Editing a minibinder against a DUF3785 protein

The target is a DUF3785 domain-containing protein from Eubacteriales, possibly a single domain of it.

Target sequence: MSYKFTFEEKEYDLNEEKLVGFFNDEENEILGIDENKILDMLNNSTEVDFEKTYYKEVCENCLAGKAEKKKVFDYLEYYFYVYSKNGTYVSSNISNEYDGLSFTRLERQKTVDTSYIVTINVCAHCGDFTIEIEKFEL

Starting binder sequence: QSPIEKDLEKKFERAKEAVEKDAGSEKAKLLFLKFMKKVAKAAAEGDASPEMIQAALALVSESKYDNKQIRYYADKLRNFLQ

The predicted pose of the binder on its target:
Amino acid sequence: MSYKFTFEEKEYDLNEEKLVGFFNDEENEILGIDENKILDMLNNSTEVDFEKTYYKEVCENCLAGKAEKKKVFDYLEYYFYVYSKNGTYVSSNISNEYDGLSFTRLERQKTVDTSYIVTINVCAHCGDFTIEIEKFEL
Amino acid sequence: QSPIEKDLEKKFERAKEAVEKDAGSEKAKLLFLKFMKKVAKAAAEGDASPEMIQAALALVSESKYDNKQIRYYADKLRNFLQ
Repeated sequence: MSYKFTFEEKEYDLNEEKLVGFFNDEENEILGIDENKILDMLNNSTEVDFEKTYYKEVCENCLAGKAEKKKVFDYLEYYFYVYSKNGTYVSSNISNEYDGLSFTRLERQKTVDTSYIVTINVCAHCGDFTIEIEKFEL
Repeated sequence: QSPIEKDLEKKFERAKEAVEKDAGSEKAKLLFLKFMKKVAKAAAEGDASPEMIQAALALVSESKYDNKQIRYYADKLRNFLQ
């Protein structure tokens, strides 16, 4: 499975070979989600909107900017929510099926009980990426 | 001004606008968490001004968000001011 997008006239291809880390909240692991599920959610959404960000850590794969002695390095990031019931994935706020819904409404209906934020972080130079999932209560 | 500081200002303005429009919205909460993670990291690395840290804490108060992650980041920011 892959998710392809363009940012500032450059094409990116998020796929299994580019995934360098998948971090599911060790203390609050959500079941029923893996890389393919996340990429499928992105492919089926009209809400995906990566944005440029900067970190002091160079990309360990391509080391872009290190030889030029840069102090900050370019990344792309996207955040979204996923929801679970009894520790297993149920839904996401970026799904088309959740148009007009909310976590609060679904929680009142007992369809979900926990929310998580998913962070996708992409090296702007080589496209290597990480997925981090962490419990987030509002 | 560094790219990190400019990025923080941009993320702050997006989070503030969303919170003022509807703090209870999922979009506002998402943008706010994104901003809080960034400013806390930047503060720890010496890349966030005291003015930005104070602005972040004021937005925490205005939003009335009260969860563990927001309290964690807010506490870290208060420590960097002192």

All structures and binding changes described here were predicted by a computational model, not observed in experiments.

The first candidate, D47T in a binder loop, scored level with the starting design. Aspartate had formed a salt bridge with target K56, which the uncharged threonine only grazed. That bridge appeared dispensable, but the edit offered no gain, and the starting sequence remained the working design.

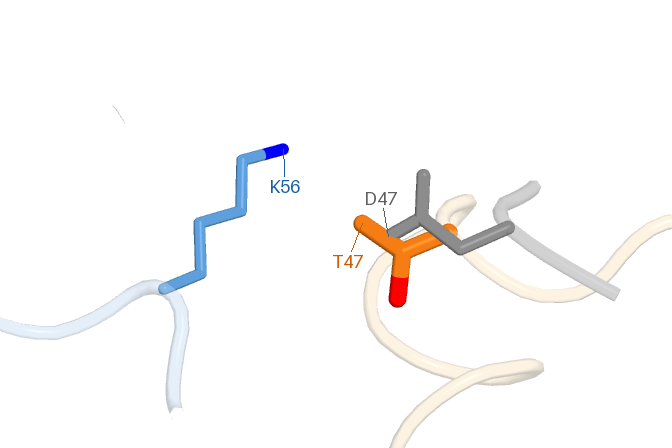
D47T beside target K56, with the old side chain gray, the new one orange and target residues blue. Throughout, dashed lines are the polar contacts of just the one model drawn; the discussion ignores those that don't recur across predictions.

E26D, in binder helix 2, was disfavored by the calculation and dropped. Glutamate had hydrogen-bonded to target Y81, Y83 and the F103 backbone. Aspartate has the same charge with less reach, but the model could not place this candidate reliably, so the cause was uncertain.

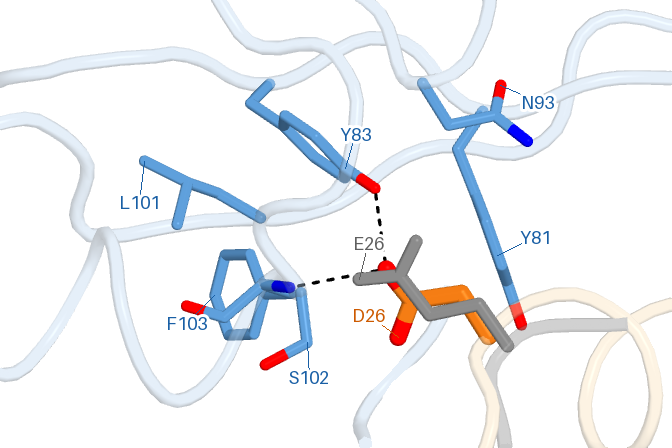
E26D near target Y81, Y83, S102 and F103.

L30M, also in helix 2, scored above the working design and was adopted. Methionine kept leucine's packing against target Y79, Y81 and I117 and its backbone hydrogen bond to Y81, while also reaching F80. A longer, flexible nonpolar chain probably fitted this aromatic stretch of strand more closely.

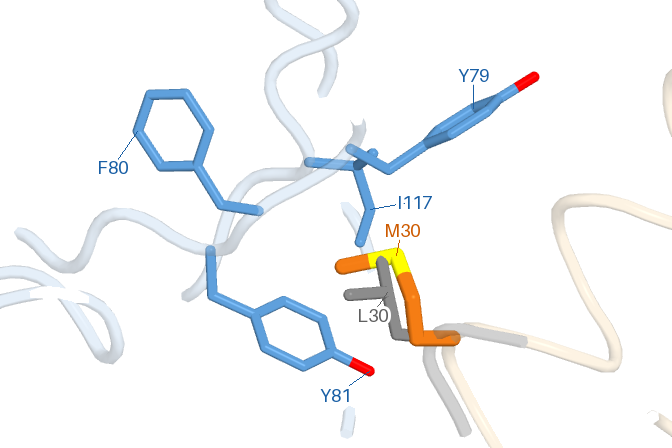
L30M among target Y79, F80, Y81 and I117.

The calculation strongly disfavored E45H in helix 2 paired with Y73F in helix 4, and neither was kept. Histidine removed a like-charge pairing with target E57, but gave up glutamate's packing and backbone hydrogen bond with target K56. Phenylalanine lost tyrosine's faint contact with target E134. Either edit could have been responsible.

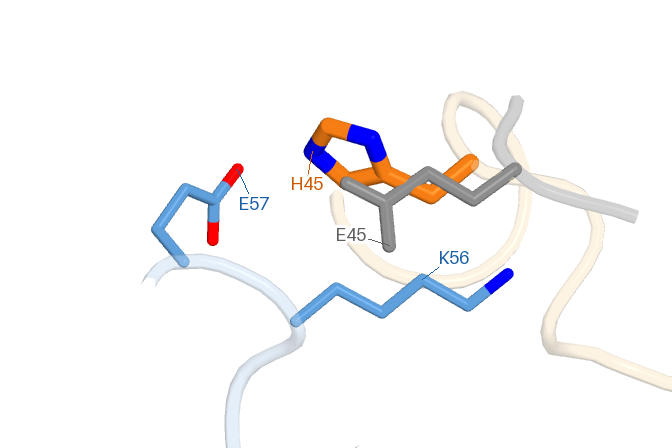
E45H beside target K56 and E57.

I4V in helix 1, together with Q69E in helix 4, scored below the working design and was discarded. The smaller valine still touched target V72 but no longer K56. Glutamate stayed against target F136 but lost glutamine's hydrogen bond to the K135 backbone, perhaps because it lacks an amide donor. Their separate effects were unknown.

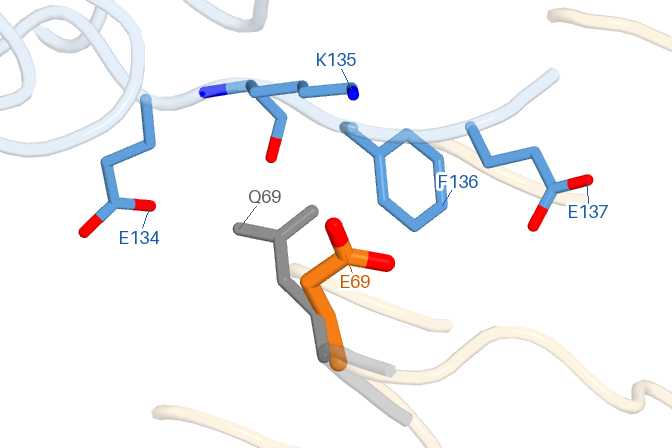
Q69E near target E134, K135, F136 and E137.

L33F, in helix 2, was strongly favored and joined L30M in the working design. Leucine had packed against target I117 and F136, and phenylalanine extended this to E134. The broad ring plausibly covered the nonpolar patch better. Binder K37, N67 and K68 also gained contacts, while K38 and Q69 lost some polar ones, so the benefit may have involved a wider resettling.

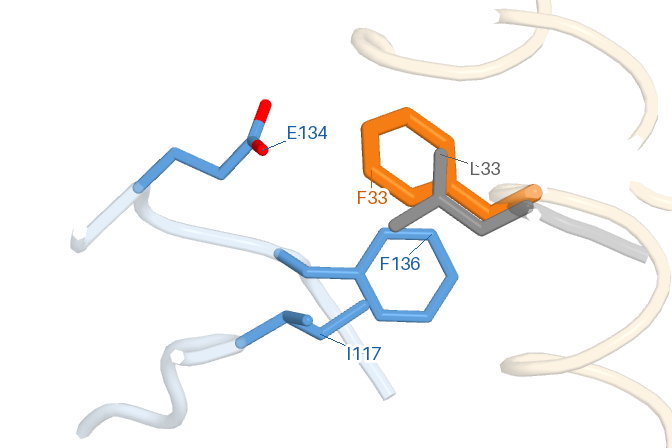
L33F against target I117, E134 and F136.

Combining E26D and K38H in helix 2 left the score about unchanged, and the pair was not retained. Aspartate lost the hydrogen bonds to target Y83 and Y98 but preserved those to Y81 and the F103 backbone. Histidine stayed on target Y55, exchanging lysine's bonds to T53 and Y54 for one to E77. In this setting, unlike earlier, aspartate seemed tolerable.

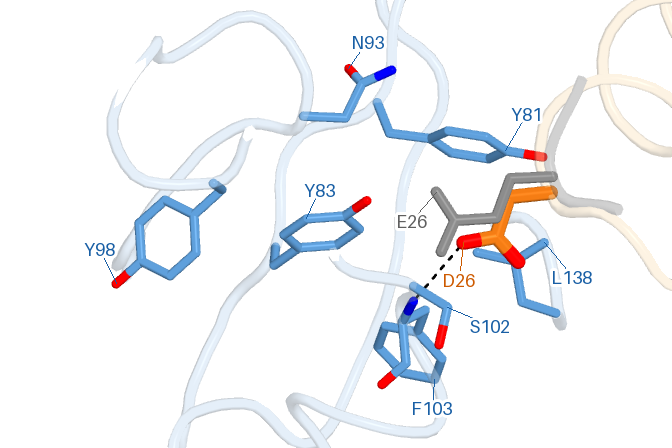
E26D with target Y81, Y83, Y98, S102, F103 and L138.

E26M scored far below the working design and was set aside. Methionine packed against target Y81, F103 and F136 but made none of glutamate's hydrogen bonds. Despite its aromatic surroundings, this binder position seemed to need a polar group that could accept them.

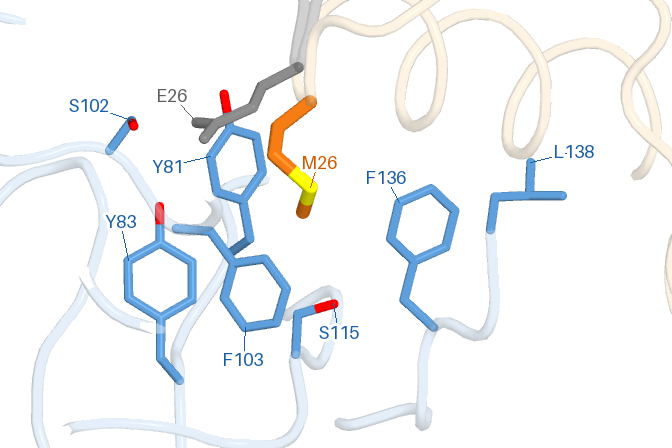
E26M among target Y81, Y83, F103 and F136.

K29R with M30E, both in helix 2, was heavily disfavored and abandoned. Lysine had lain against target F136 and L138, and methionine against Y79, F80, Y81 and I117. Burying a charge in methionine's place would probably be costly, but no trustworthy arrangement emerged, and the arginine was never tested alone.

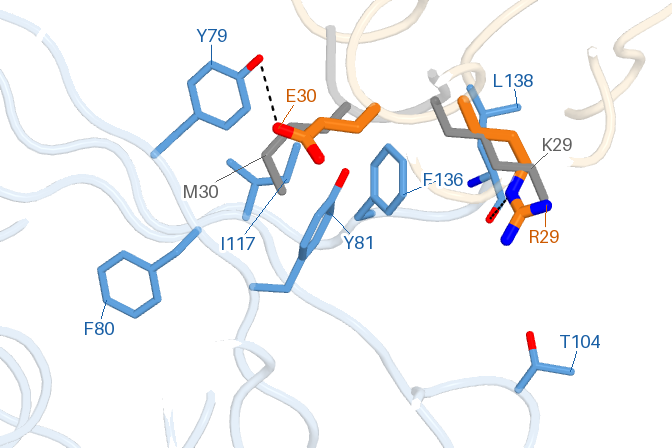
M30E and K29R near target Y79, F80, Y81, I117, F136 and L138.

On its own, K38H scored about the same as the working design, which stayed as it was. Histidine packed against target T53 and Y55 and hydrogen-bonded to Y55 and E77, apparently compensating for lysine's lost bonds. This also suggested that E26D had been roughly neutral when the two were paired.

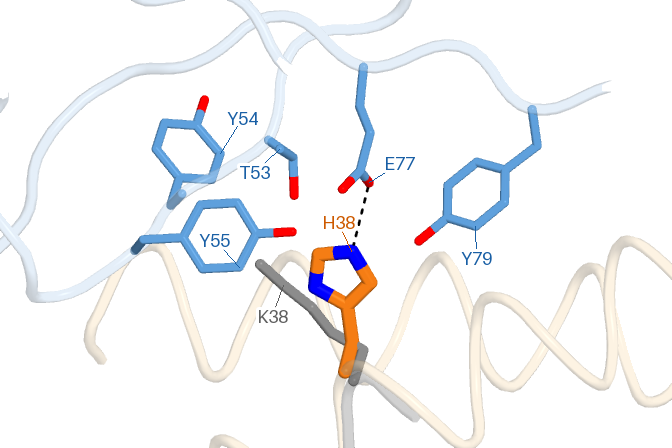
K38H beside target T53, Y54, Y55 and E77.

The calculation strongly disfavored E26L, so glutamate stayed. Leucine preserved the packing on target Y81 and L138 and the backbone bond to Y81, but could not hydrogen-bond to Y83, Y98 or F103. Both nonpolar replacements lacked the bond to the F103 backbone, whereas the tolerated aspartate kept it, hinting that this bond mattered most.

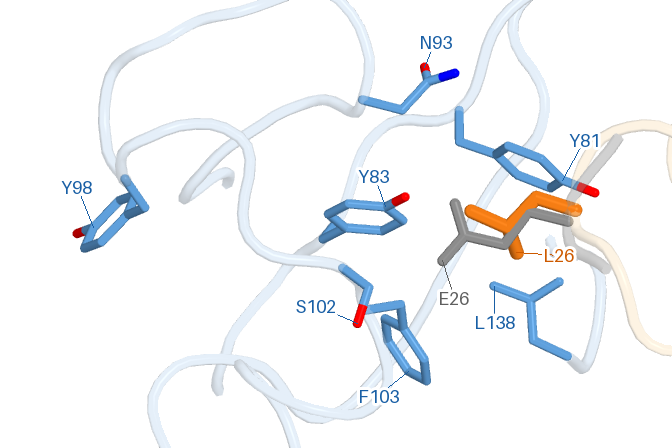
E26L with target Y81, Y83, Y98, F103 and L138.

Q69Y, in helix 4, scored well below the working design and was not kept. Tyrosine still lay against target K135 and F136 but lost glutamine's packing and hydrogen bond with E137. Binder E26 also lost contacts with target Y81, Y83 and L138. The bulky ring may have shifted the binder where a slim amide had fitted.

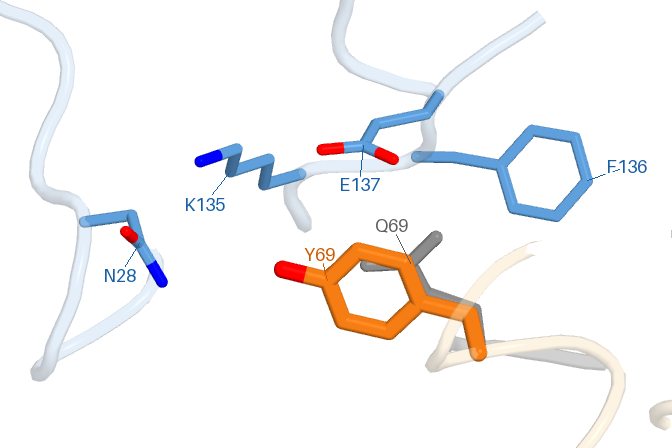
Q69Y beside target K135, F136 and E137.

P3L in helix 1 and K38R in helix 2 were favored together, and both entered the working design. Leucine kept proline's contact with target Y54 but not V72. Arginine kept the packing on target Y55 and the bond to the Y54 backbone, losing the one to T53. These losses did not explain the gain. Elsewhere, binder K27 formed a salt bridge with target E47, and binder K29 bonded to the target's E137 backbone, which may have helped. Neither edit could be credited individually.

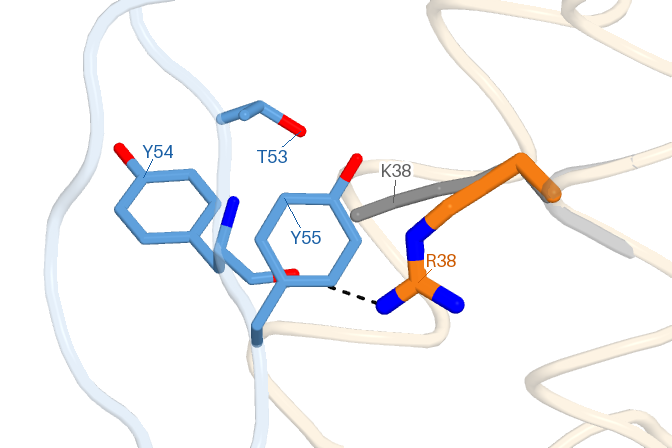
K38R beside target T53, Y54 and Y55.

The helix 2 pair L31T and K41L scored below the working design and was dropped. Position 31 went from brushing target Y79 to having no stable contact. At position 41, leucine still packed on target Y55 but could not replace lysine's salt bridge with E57. That loss was a plausible cause, though threonine also suits helices poorly, and the recent K27 and K29 contacts disappeared.

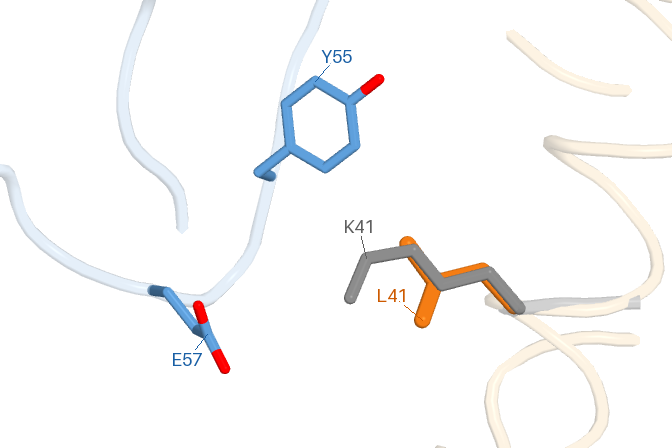
K41L beside target Y55 and E57.

L31F made no appreciable difference to the score and was not carried forward. Like leucine, phenylalanine only skimmed target Y79. Extra bulk seemed to offer little at a position so marginal to the interface.

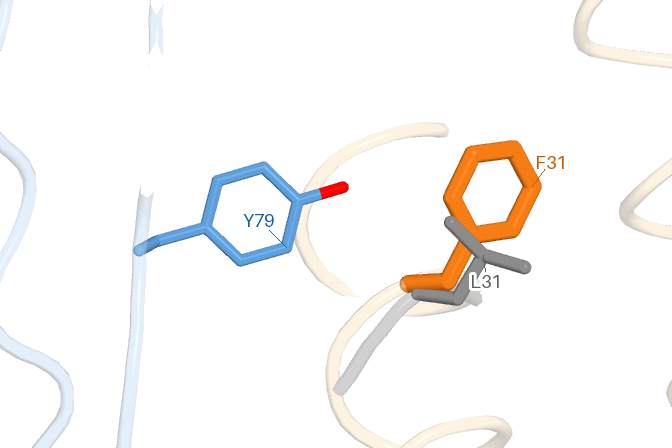
L31F near target Y79.

K37R, in helix 2, was disfavored by the calculation, and lysine was retained. Arginine kept the salt bridges with target E132 and E134 and added a hydrogen bond to T119, but lost the packing on E134. Binder E26, K27 and K29 also lost contacts. The wider charged head may have disturbed the overall fit, outweighing its new bond.

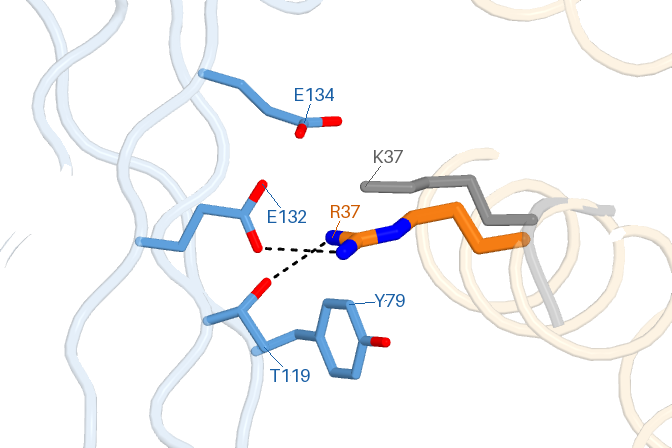
K37R among target Y79, T119, E132 and E134.

The best design carried P3L, L30M, L33F and K38R. It scored far above the starting binder, and its interface was predicted with confidence.

Final binder sequence: QSLIEKDLEKKFERAKEAVEKDAGSEKAKMLFFKFMKRVAKAAAEGDASPEMIQAALALVSESKYDNKQIRYYADKLRNFLQ

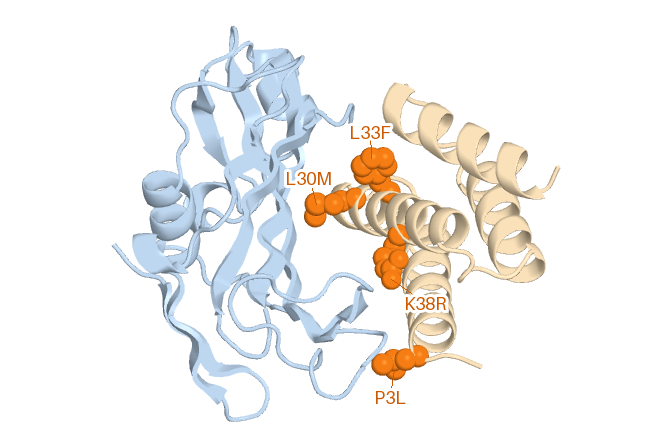
The final complex, with the target pale blue, the binder pale orange and the side chains changed from the start as orange spheres.

For this target, the predictions favor a binder whose helix 2 lays well-fitted nonpolar side chains across the strands: methionine at position 30 against target Y79, F80, Y81 and I117, and phenylalanine at 33 against target I117, E134 and F136. Beside them, they favor a carboxylate at binder position 26, preferably glutamate, reaching the target's F103 backbone and nearby tyrosines.

Around this core, the calculation prefers lysine at binder position 37, facing target E132 and E134, and glutamine at 69, along target K135 to E137. Evidence from paired edits more tentatively supports lysine at 41, opposite target E57, and leucine at 3 with arginine at 38, by target Y54 and Y55. Binder positions 31 and 47 each tolerated a substitution without gain.

The predictions argue against nonpolar residues at binder position 26, tyrosine at 69 and arginine at 37. With less certainty, since these edits came in pairs, they also discourage a charge at 30 and the loss of E45's contacts with target K56.